Q: The target is a four helix bundle protein.

Its sequence is: MGSRRNYQRSQPKGESPLHILPVADKMIGFTLSTTDNPKRFPKKIRFSVTNKIQGHALAIYDYLVEANEIFPIMDDQDKADRLKLQRAALTECKKLLHMIQLSKDRGYIDSGTFDYWTKLTVDVKCMTARWYDAERKTGIPVEPAGPIPEG

The starting binder is: GLSEEDELTAKIIIGNYLGYIFKNEEFESGEEAAEKFVELLKKYIDESLLENVKKVTFEQFKKAVKYGGIEFSEEFAKEIYEEEKELLK

Backbone model:
Amino acid sequence: MGSRRNYQRSQPKGESPLHILPVADKMIGFTLSTTDNPKRFPKKIRFSVTNKIQGHALAIYDYLVEANEIFPIMDDQDKADRLKLQRAALTECKKLLHMIQLSKDRGYIDSGTFDYWTKLTVDVKCMTARWYDAERKTGIPVEPAGPIPEG
Amino acid sequence: GLSEEDELTAKIIIGNYLGYIFKNEEFESGEEAAEKFVELLKKYIDESLLENVKKVTFEQFKKAVKYGGIEFSEEFAKEIYEEEKELLK
């Protein structure tokens, strides 16, 4: 009787290895509460500014979740797909940072809100960049596919 | 100890490699699993990154295994950890 009871396969956890998702949740919560305030973000800019900002914040989370769901990495395609999703999250972080700056420049937020909102977003971006760089470097234990023979 | 960045790299290596290994093979002992794990590490991982794997503590190793989607008993995890340390000396 083998030692099968010594281990078992499980579903991957919903958390990233850097605990990025709880940090992204905090950033999203602040983004929504800040931009849902009509005294700061009037309804007249909802479709031009507010929705776009909220879209970037939610997209960051969605891309990170999708990347985390590609596990275990079974081949080069899985790795490429996960890296592409992480890069998409980084791009959305950059877009959100630009919109946070725009929000300050337009007077929608004060300097204290700008600093804190930027910090939350930069934290997510930096953790994602570290995850991306580590994944790029580590390789996968898969034999390279051979050339496809010509028929 | 490892820096935060080096710990992350080691966690990803351990989790990805063990996740792959245990998806494809079954083992009678932690020592057998460690032999396969070290074989793949030496084949695919740069020496500088391998140094990070050598430096993980058992607690860090357990976190990496959890990231890898595998539930090891404490005893089995320790068998793998101790043998991989010996093989990587």
């Amino acid at each position: 009787m083998g030692s099968r009871r010594n281990y078992q396969r499980s579903q991957p956890k919903g958390e990233s290895p850097l605990h990025i998702l709880p940090v992204a949740d905090k950033m999203i919560g602040f983004t929504l509460s800040t931009t849902d305030n009509p005294k700061r973000f009037p309804k007249k800019i909802r479709f031009s500014v507010t929705n776009k900002i909220q879209g970037h914040a939610l997209a960051i989370y969605d891309y990170l979740v999708e990347a985390n769901e590609i596990f275990p990495i079974m081949d080069d395609q899985d790795k490429a797909d996960r890296l592409k999703l992480q890069r998409a999250a980084l791009t959305e972080c950059k877009k959100l940072l630009h919109m946070i700056q725009l929000s300050k420049d337009r007077g929608y937020i004060d300097s204290g809100t700008f600093d804190y909102w930027t910090k939350l977003t930069v934290d997510v971006k930096c953790m994602t960049a570290r995850w991306y760089d580590a994944e790029r470097k580590t390789g996968i234990p898969v034999e390279p596919a051979g050339p496809i023979p010509e028929g | 100890g490892l820096s935060e960045e080096d710990e992350l790299t080691a966690k990803i290596i351990i989790g990805n490699y063990l996740g792959y290994i245990f998806k494809n093979e079954e083992f009678e002992s932690g020592e057998e699993a460690a032999e396969k794990f070290v074989e793949l590490l030496k084949k695919y991982i740069d020496e500088s990154l391998l140094e990070n794997v050598k430096k993980v503590t058992f607690e860090q190793f357990k976190k990496a295994v959890k990231y890898g989607g595998i539930e090891f008993s404490e005893e089995f995890a320790k068998e793998i950890y101790e043998e991989e340390k010996e093989l990587l000396k």

A: All structures and binding outcomes discussed here are computed predictions, not assay measurements.

Q: I'm tempted to drop the first trial, I13Y with E71S, from the panel. Would that mean missing a better binder?

A: No, drop it; predicted binding declines. In the starting binder, I13 in helix 1 rests against target T138, and loop residue E71 makes a backbone hydrogen bond with target Q8. The variant cannot be placed reliably on the target, so its contacts are unknown. Tyrosine may be too bulky beside T138, but neither replacement is tested alone. The starting design remains the incumbent.

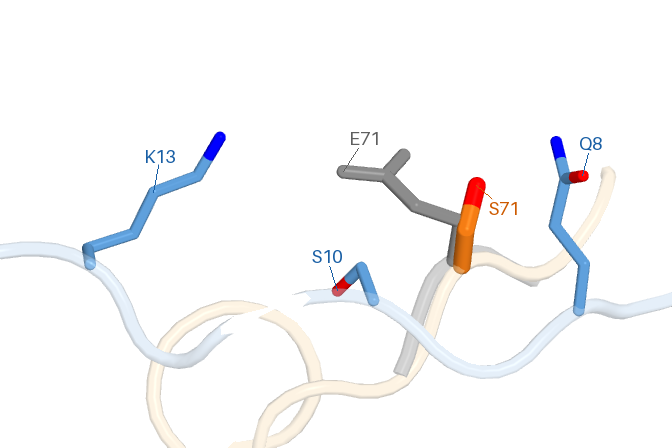
E71S is overlaid on the earlier pose near target Q8, S10 and K13, with the old side chain gray, the new one orange and target residues blue. These views use one predicted model apiece and draw its polar contacts as dashes; the discussion ignores those that don't recur across predictions.

Q: Is F27W with E71N harmful or helpful?

A: Harmful, according to the prediction. Both positions lie in binder loops, where F27 only grazes target Y7 and E71 pairs with target Q8 through its backbone. No dependable binding arrangement emerges for the variant, and those old contacts do not explain why. Neither replacement is kept.

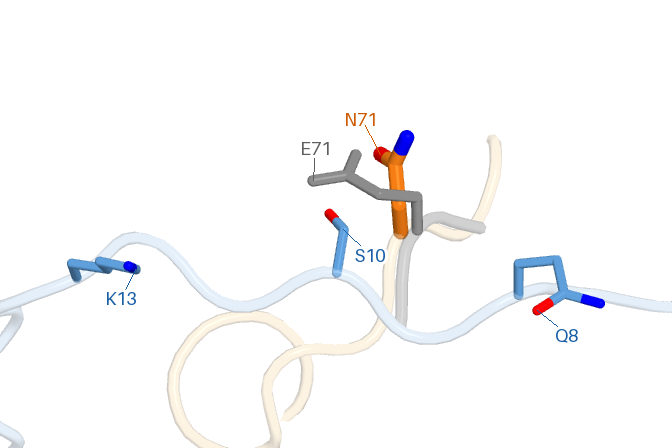
E71N is shown with target Q8, S10 and K13.

Q: Does Y17V raise, lower or preserve binding to the target?

A: It lowers predicted binding. Binder Y17, in helix 1, lies against I140 and P141 in a target loop. With valine there, the complex has no convincing geometry. A short, branched side chain probably cannot cover the nonpolar surface that the aromatic ring reaches, and Y17 stays.

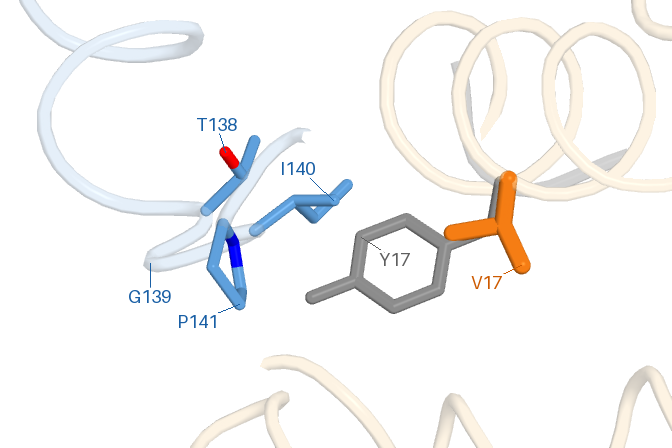
Y17V appears beside target T138, G139, I140 and P141.

Q: Is the variant with Y17L and N24W expected to bind less well than the incumbent?

A: Yes, weaker binding is predicted. This trial again removes the ring that meets target I140 and P141, while enlarging binder N24, a helix 1 residue that just brushes target M74. The variant's placement is uncertain. Losing the tyrosine is a plausible cause, given Y17V, but the tryptophan could contribute too. Both are set aside.

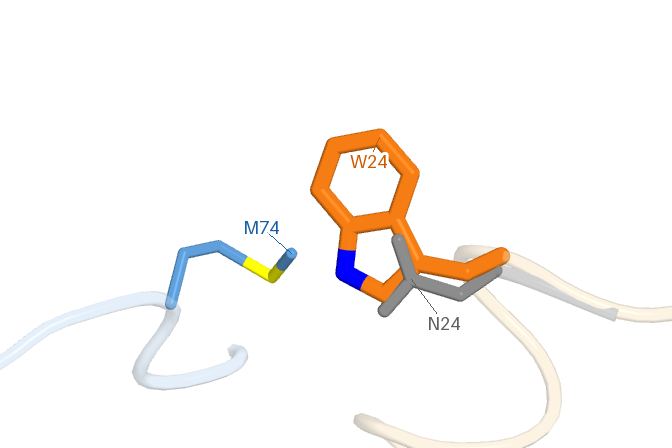
N24W is superimposed on the earlier pose next to target M74.

Q: Can you tell me whether combining I13Q, Y20Q and F76I improves or worsens binding?

A: It worsens it in the prediction, so the incumbent stands. In binder helix 1, I13 contacts target T138, and Y20 sits against target M74, P141 and V142. Binder F76, in helix 5, meets target N6 and Y7. Polar glutamines and a smaller isoleucine could all erode this packing, but there is no trustworthy structure for the variant and no way to divide the blame.

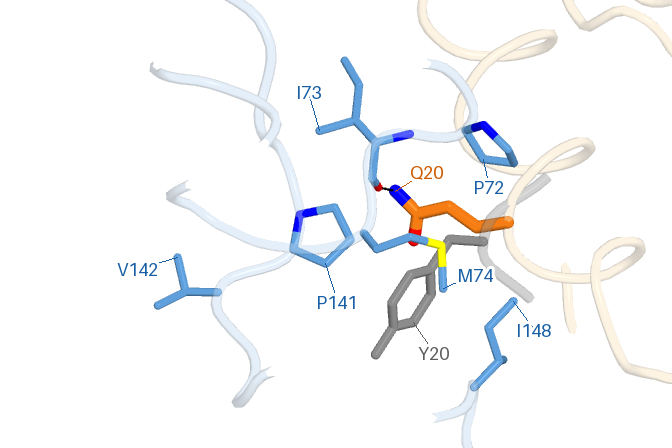
Y20Q is shown among target residues including M74, P141 and V142.

Q: After G15R and E71A, does the binder hold the target more or less avidly?

A: More avidly, the prediction suggests. Binder G15, in helix 1, hardly reaches target F71. Arginine extends to lie against target P17 and F71 and hydrogen bonds to target N68, though it also approaches the positive charge of target R82. Binder A71 keeps the backbone bond to target Q8, which needs no particular side chain.

Elsewhere, binder Y67 gains contact with target S16 and loses its hydrogen bond to R82, while binder K11 and S73 lose their packing against target P17 and N6, respectively. The arginine's reach is the likelier source of the gain, although it is not isolated. Both replacements enter the new incumbent.

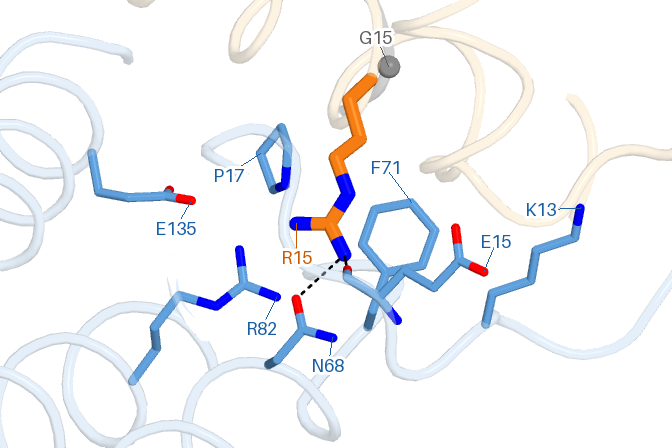
G15R is drawn with target residues including P17, N68, F71 and R82.

Q: Would I miss a better binder by dropping S73Q?

A: No, leave it out; computed binding declines. Binder loop residue S73 now only skims target N6, and glutamine finds no lasting partner. The hydrogen bond from binder N16 to target E135 disappears, as does the salt bridge from binder K43 to target E143. These indirect losses may outweigh the packing that binder I12 gains against target A134 and T138.

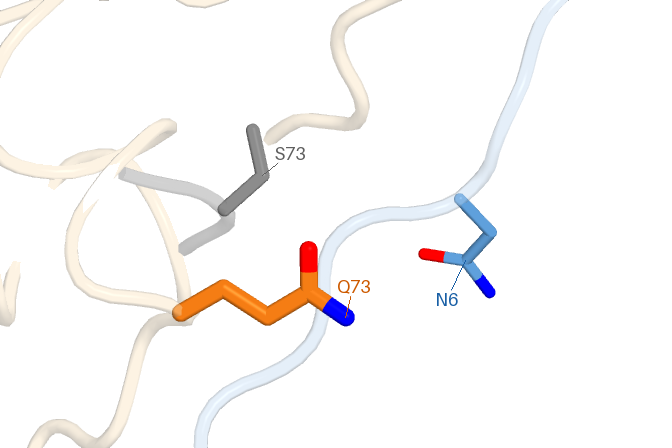
S73Q appears alongside target N6.

Q: Is I12V harmful or helpful?

A: Helpful, by the prediction, and it is carried forward. In the incumbent, I12 in helix 1 touches target P17 and E135. Valine sits against A134 and E135, both on a target helix. It keeps the branched, nonpolar character with one carbon fewer, which may let the two helices fit together more comfortably.

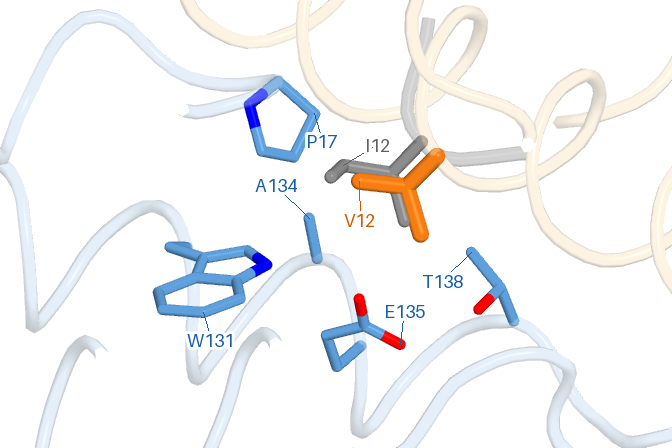
I12V is shown with target P17, W131, A134, E135 and T138.

Q: Indicate whether the combination of G19F, F22H and E26N raises, lowers or preserves binding.

A: It lowers predicted binding sharply. In binder helix 1, G19 lies at the edge of target F71 and P72, and F22 leans on target Y7. Binder loop residue E26 contacts target R4. The variant has no reliable placement. Crowding at position 19, a more polar ring at 22 and lost charge at 26 are all possible causes, and none of the replacements is retained.

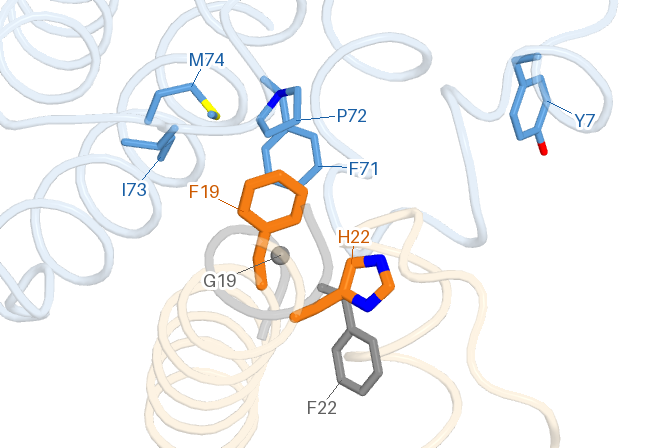
G19F and F22H are shown near target Y7, F71, P72, I73 and M74.

Q: Is a variant with K36L, Y67D and F76L predicted to bind less well than the incumbent?

A: Yes, much weaker binding is expected. Binder K36, in helix 2, has no stable target partner. Binder Y67, in helix 4, hydrogen bonds to target E15 and rests on S16, while binder F76 meets target N6 and Y7. Aspartate removes a ring and may be repelled by E15, but that is conjecture with three replacements and an unresolved complex. The incumbent is unchanged.

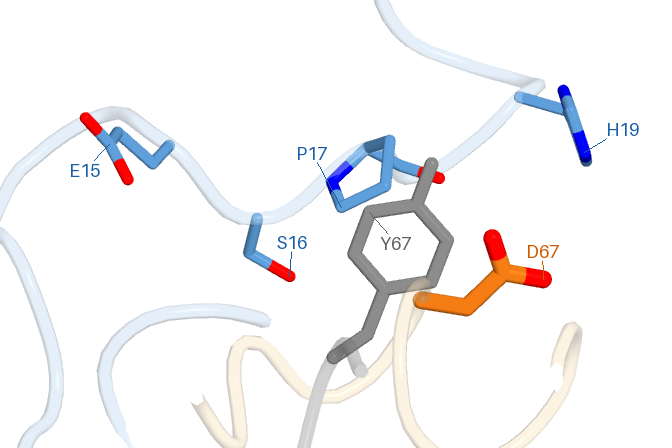
Y67D is drawn beside target E15, S16, P17 and H19.

Q: Can you tell me whether V12H improves or worsens binding?

A: It greatly worsens modelled binding, so valine stays. Binder V12 fits against target A134 and E135, whereas the histidine variant settles into no credible pose. Since valine also outperforms isoleucine, the site appears to suit a compact nonpolar group, with little room for a larger, polar ring.

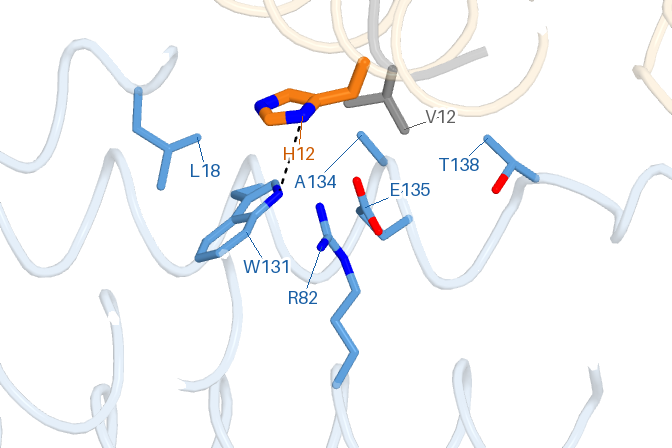
V12H appears among target residues including W131, A134, E135 and T138.

Q: After K63E and Y67W, does the binder bind more or less avidly?

A: More avidly, as modelled, and this pair in helix 4 joins the incumbent. Binder position 63 makes no persistent target contact with either side chain. At 67, tyrosine's contacts with target E15 and S16 give way to tryptophan lying against target P17 and hydrogen bonding to its backbone. Binder Y44 also gains a hydrogen bond to target E143. An indole suits a proline surface and carries a hydrogen bond donor, which may explain the gain, though a charge effect from K63E cannot be excluded.

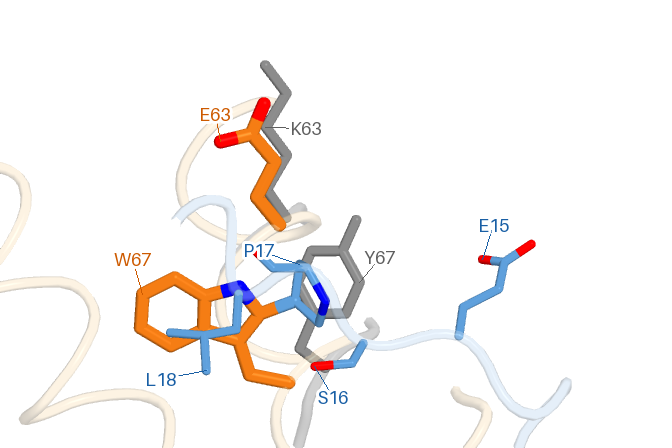
Y67W and K63E are shown with target E15, S16, P17 and L18.

Q: I'm tempted to drop E5D. Would that mean missing a better binder?

A: Yes, keep it; it is predicted to bind better and becomes the incumbent. Binder E5, early in helix 1, forms a salt bridge with target K137, while aspartate pairs with target R130. The charge is the same, so the shorter reach and change of partner presumably provide a more favorable geometry.

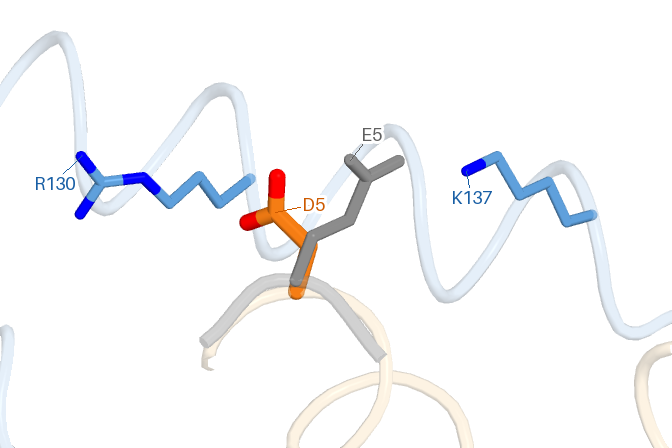
E5D is drawn with target R130 and K137.

Q: Is the set of T9V, I45Q and A71N harmful or helpful?

A: Helpful, the prediction indicates, and all three are carried forward. In binder helix 1, T9 has only glancing contact with target A134 and T138, whereas the nonpolar valine settles against A134. Binder loop residue I45 has no consistent partner, but glutamine lies along target T138 and hydrogen bonds to the backbone of target G139. Binder position 71 stays marginal, brushing target Y7 and Q8 before and only Y7 afterward. The contacts point to positions 9 and 45 without establishing either one's share.

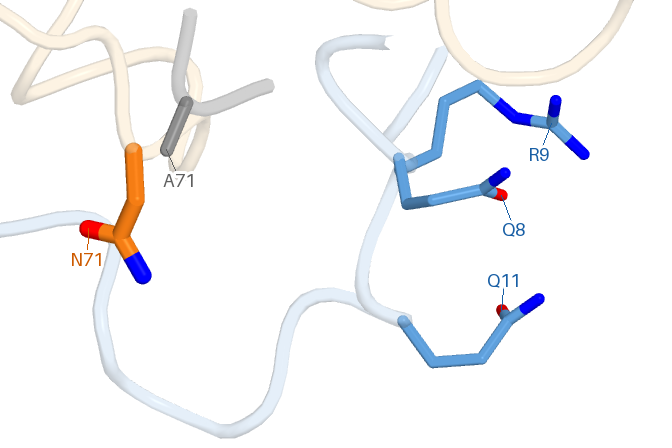
A71N appears near target Q8, R9 and Q11.

Q: Does Y20N raise, lower or preserve binding?

A: It lowers computed binding, and Y20 is retained. The binder's ring spans target M74, P141 and V142. Asparagine keeps P141 and adds a hydrogen bond to the backbone of target I73. Binder L8, I70 and S73 also gain contacts with target W131, Y7 and N6, respectively. These additions apparently cannot make up for a broad ring bridging two target loops.

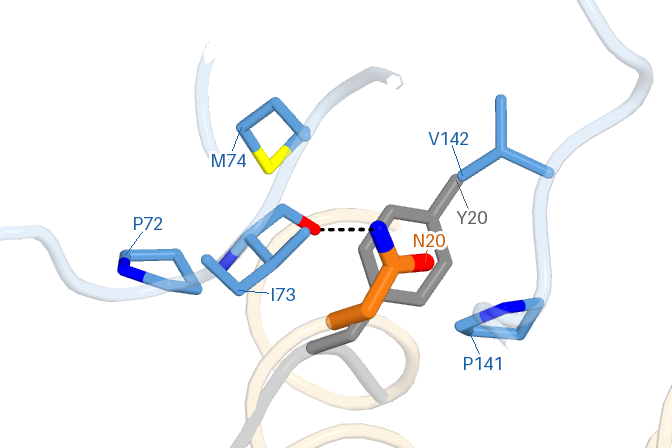
Y20N is shown with target P72, I73, M74, P141 and V142.

Q: Would the variant with F27Y and W67L be expected to bind less well than the incumbent?

A: Yes, far weaker binding is predicted, and neither replacement is kept. Binder F27 merely grazes target Y7. Binder W67, however, now nestles against target L18 and W131 and hydrogen bonds with target N68, the backbone of P17 and, through its own backbone, S16. Neither new residue holds a target contact. The binder shifts, losing the bond from its R15 to the target N68 backbone and the packing of its Y44 against target P141. Removing the tryptophan is the likelier cause.

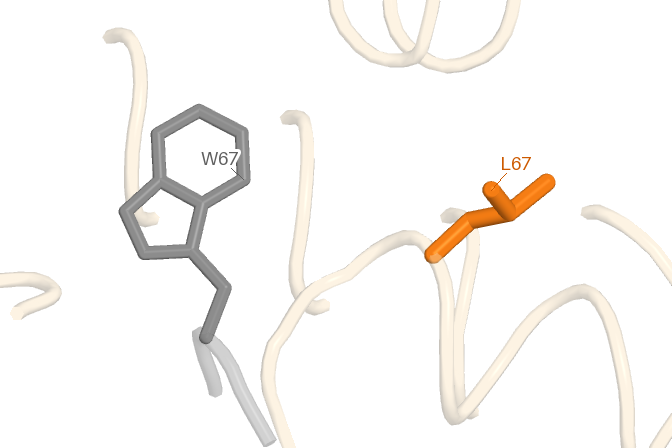
W67L is shown with the old binder overlaid on the new pose and no target residue near enough to draw.

Q: Can you tell me whether R15E improves or worsens binding?

A: It worsens predicted binding severely, so R15 stays. The binder's arginine hydrogen bonds to target S16 and N68 and lies against target F71. Nearby target R82 might seem to invite a negative charge, yet the glutamate variant cannot be positioned with confidence. Arginine's length and hydrogen bond donors seem to matter more than relieving that repulsion.

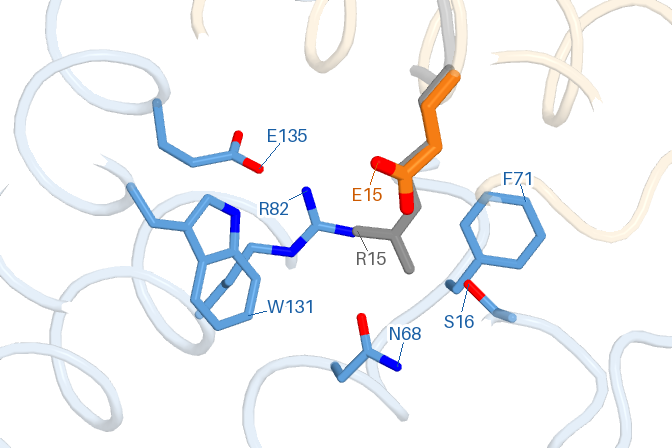
R15E is overlaid on the earlier pose near target S16, N68, F71 and R82.

Q: After E4W, does the binder bind more or less avidly?

A: Far less avidly, by the prediction, and the replacement is discarded. Binder E4, near the start of helix 1, rests against target R130 and forms a salt bridge with it. Tryptophan cannot supply that charge pairing, and its bulk may also interfere, though no dependable structure shows where it would go.

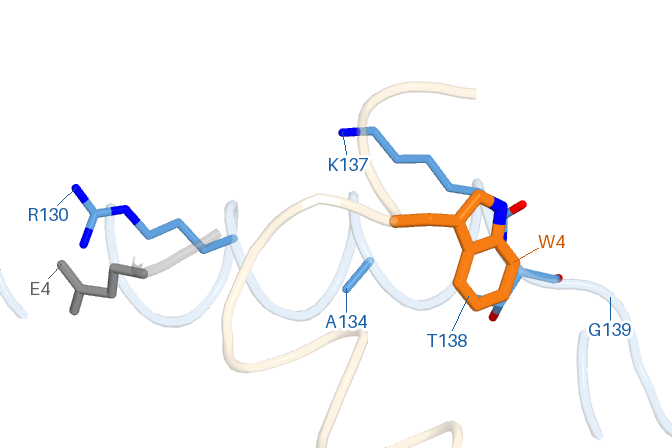
E4W is superimposed on the earlier pose near target R130, A134 and K137.

Q: Which design is best overall?

A: The incumbent carrying E5D, T9V, I12V, G15R, I45Q, K63E, Y67W and E71N relative to the start. It is predicted to bind far better than the starting design, and its interface is modelled with confidence.

Its sequence is: GLSEDDELVAKVIIRNYLGYIFKNEEFESGEEAAEKFVELLKKYQDESLLENVKKVTFEQFKEAVKWGGINFSEEFAKEIYEEEKELLK

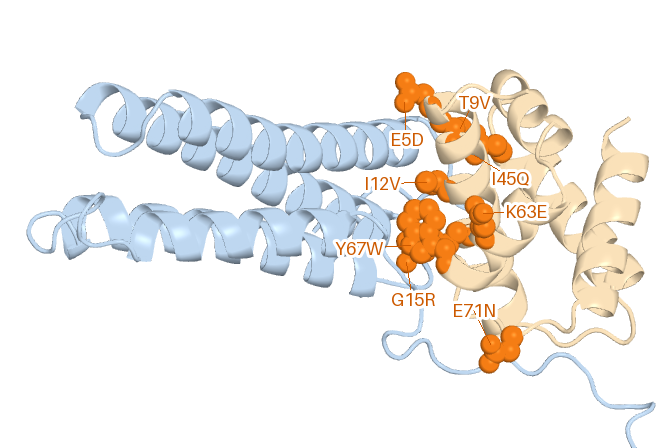
The whole final complex has the target in pale blue, the binder in pale orange and the side chains that differ from the start as orange spheres.

Q: What does this target want from a binder?

A: The predictions favor an interface carried mainly by binder helix 1. Acidic E4 and D5 pair with target R130, while aliphatic L8, V9, V12 and I13 cover the surface around target A134 and T138. Binder R15 supplies a long hydrogen bond donor for target S16 and N68, and binder N16 bonds to target R82 and E135. Aromatic Y17 and Y20 cover the target loop around P141, with Y20 also reaching target M74.

Beyond that helix, the favored binder has tryptophan at 67 against target L18 and W131, glutamine at 45 reaching the target G139 backbone, Y44 along target P141 to E143, and F72 and F76 against target Y7. Support for these comes from contacts or combined replacements, so their individual value is less certain.

The predictions argue against removing the rings at binder positions 17, 20 and probably 67, putting a bulky residue at 12, trading the acid at 4 for tryptophan, lengthening S73 to glutamine, or reversing the charge at 15 merely because a target arginine is close.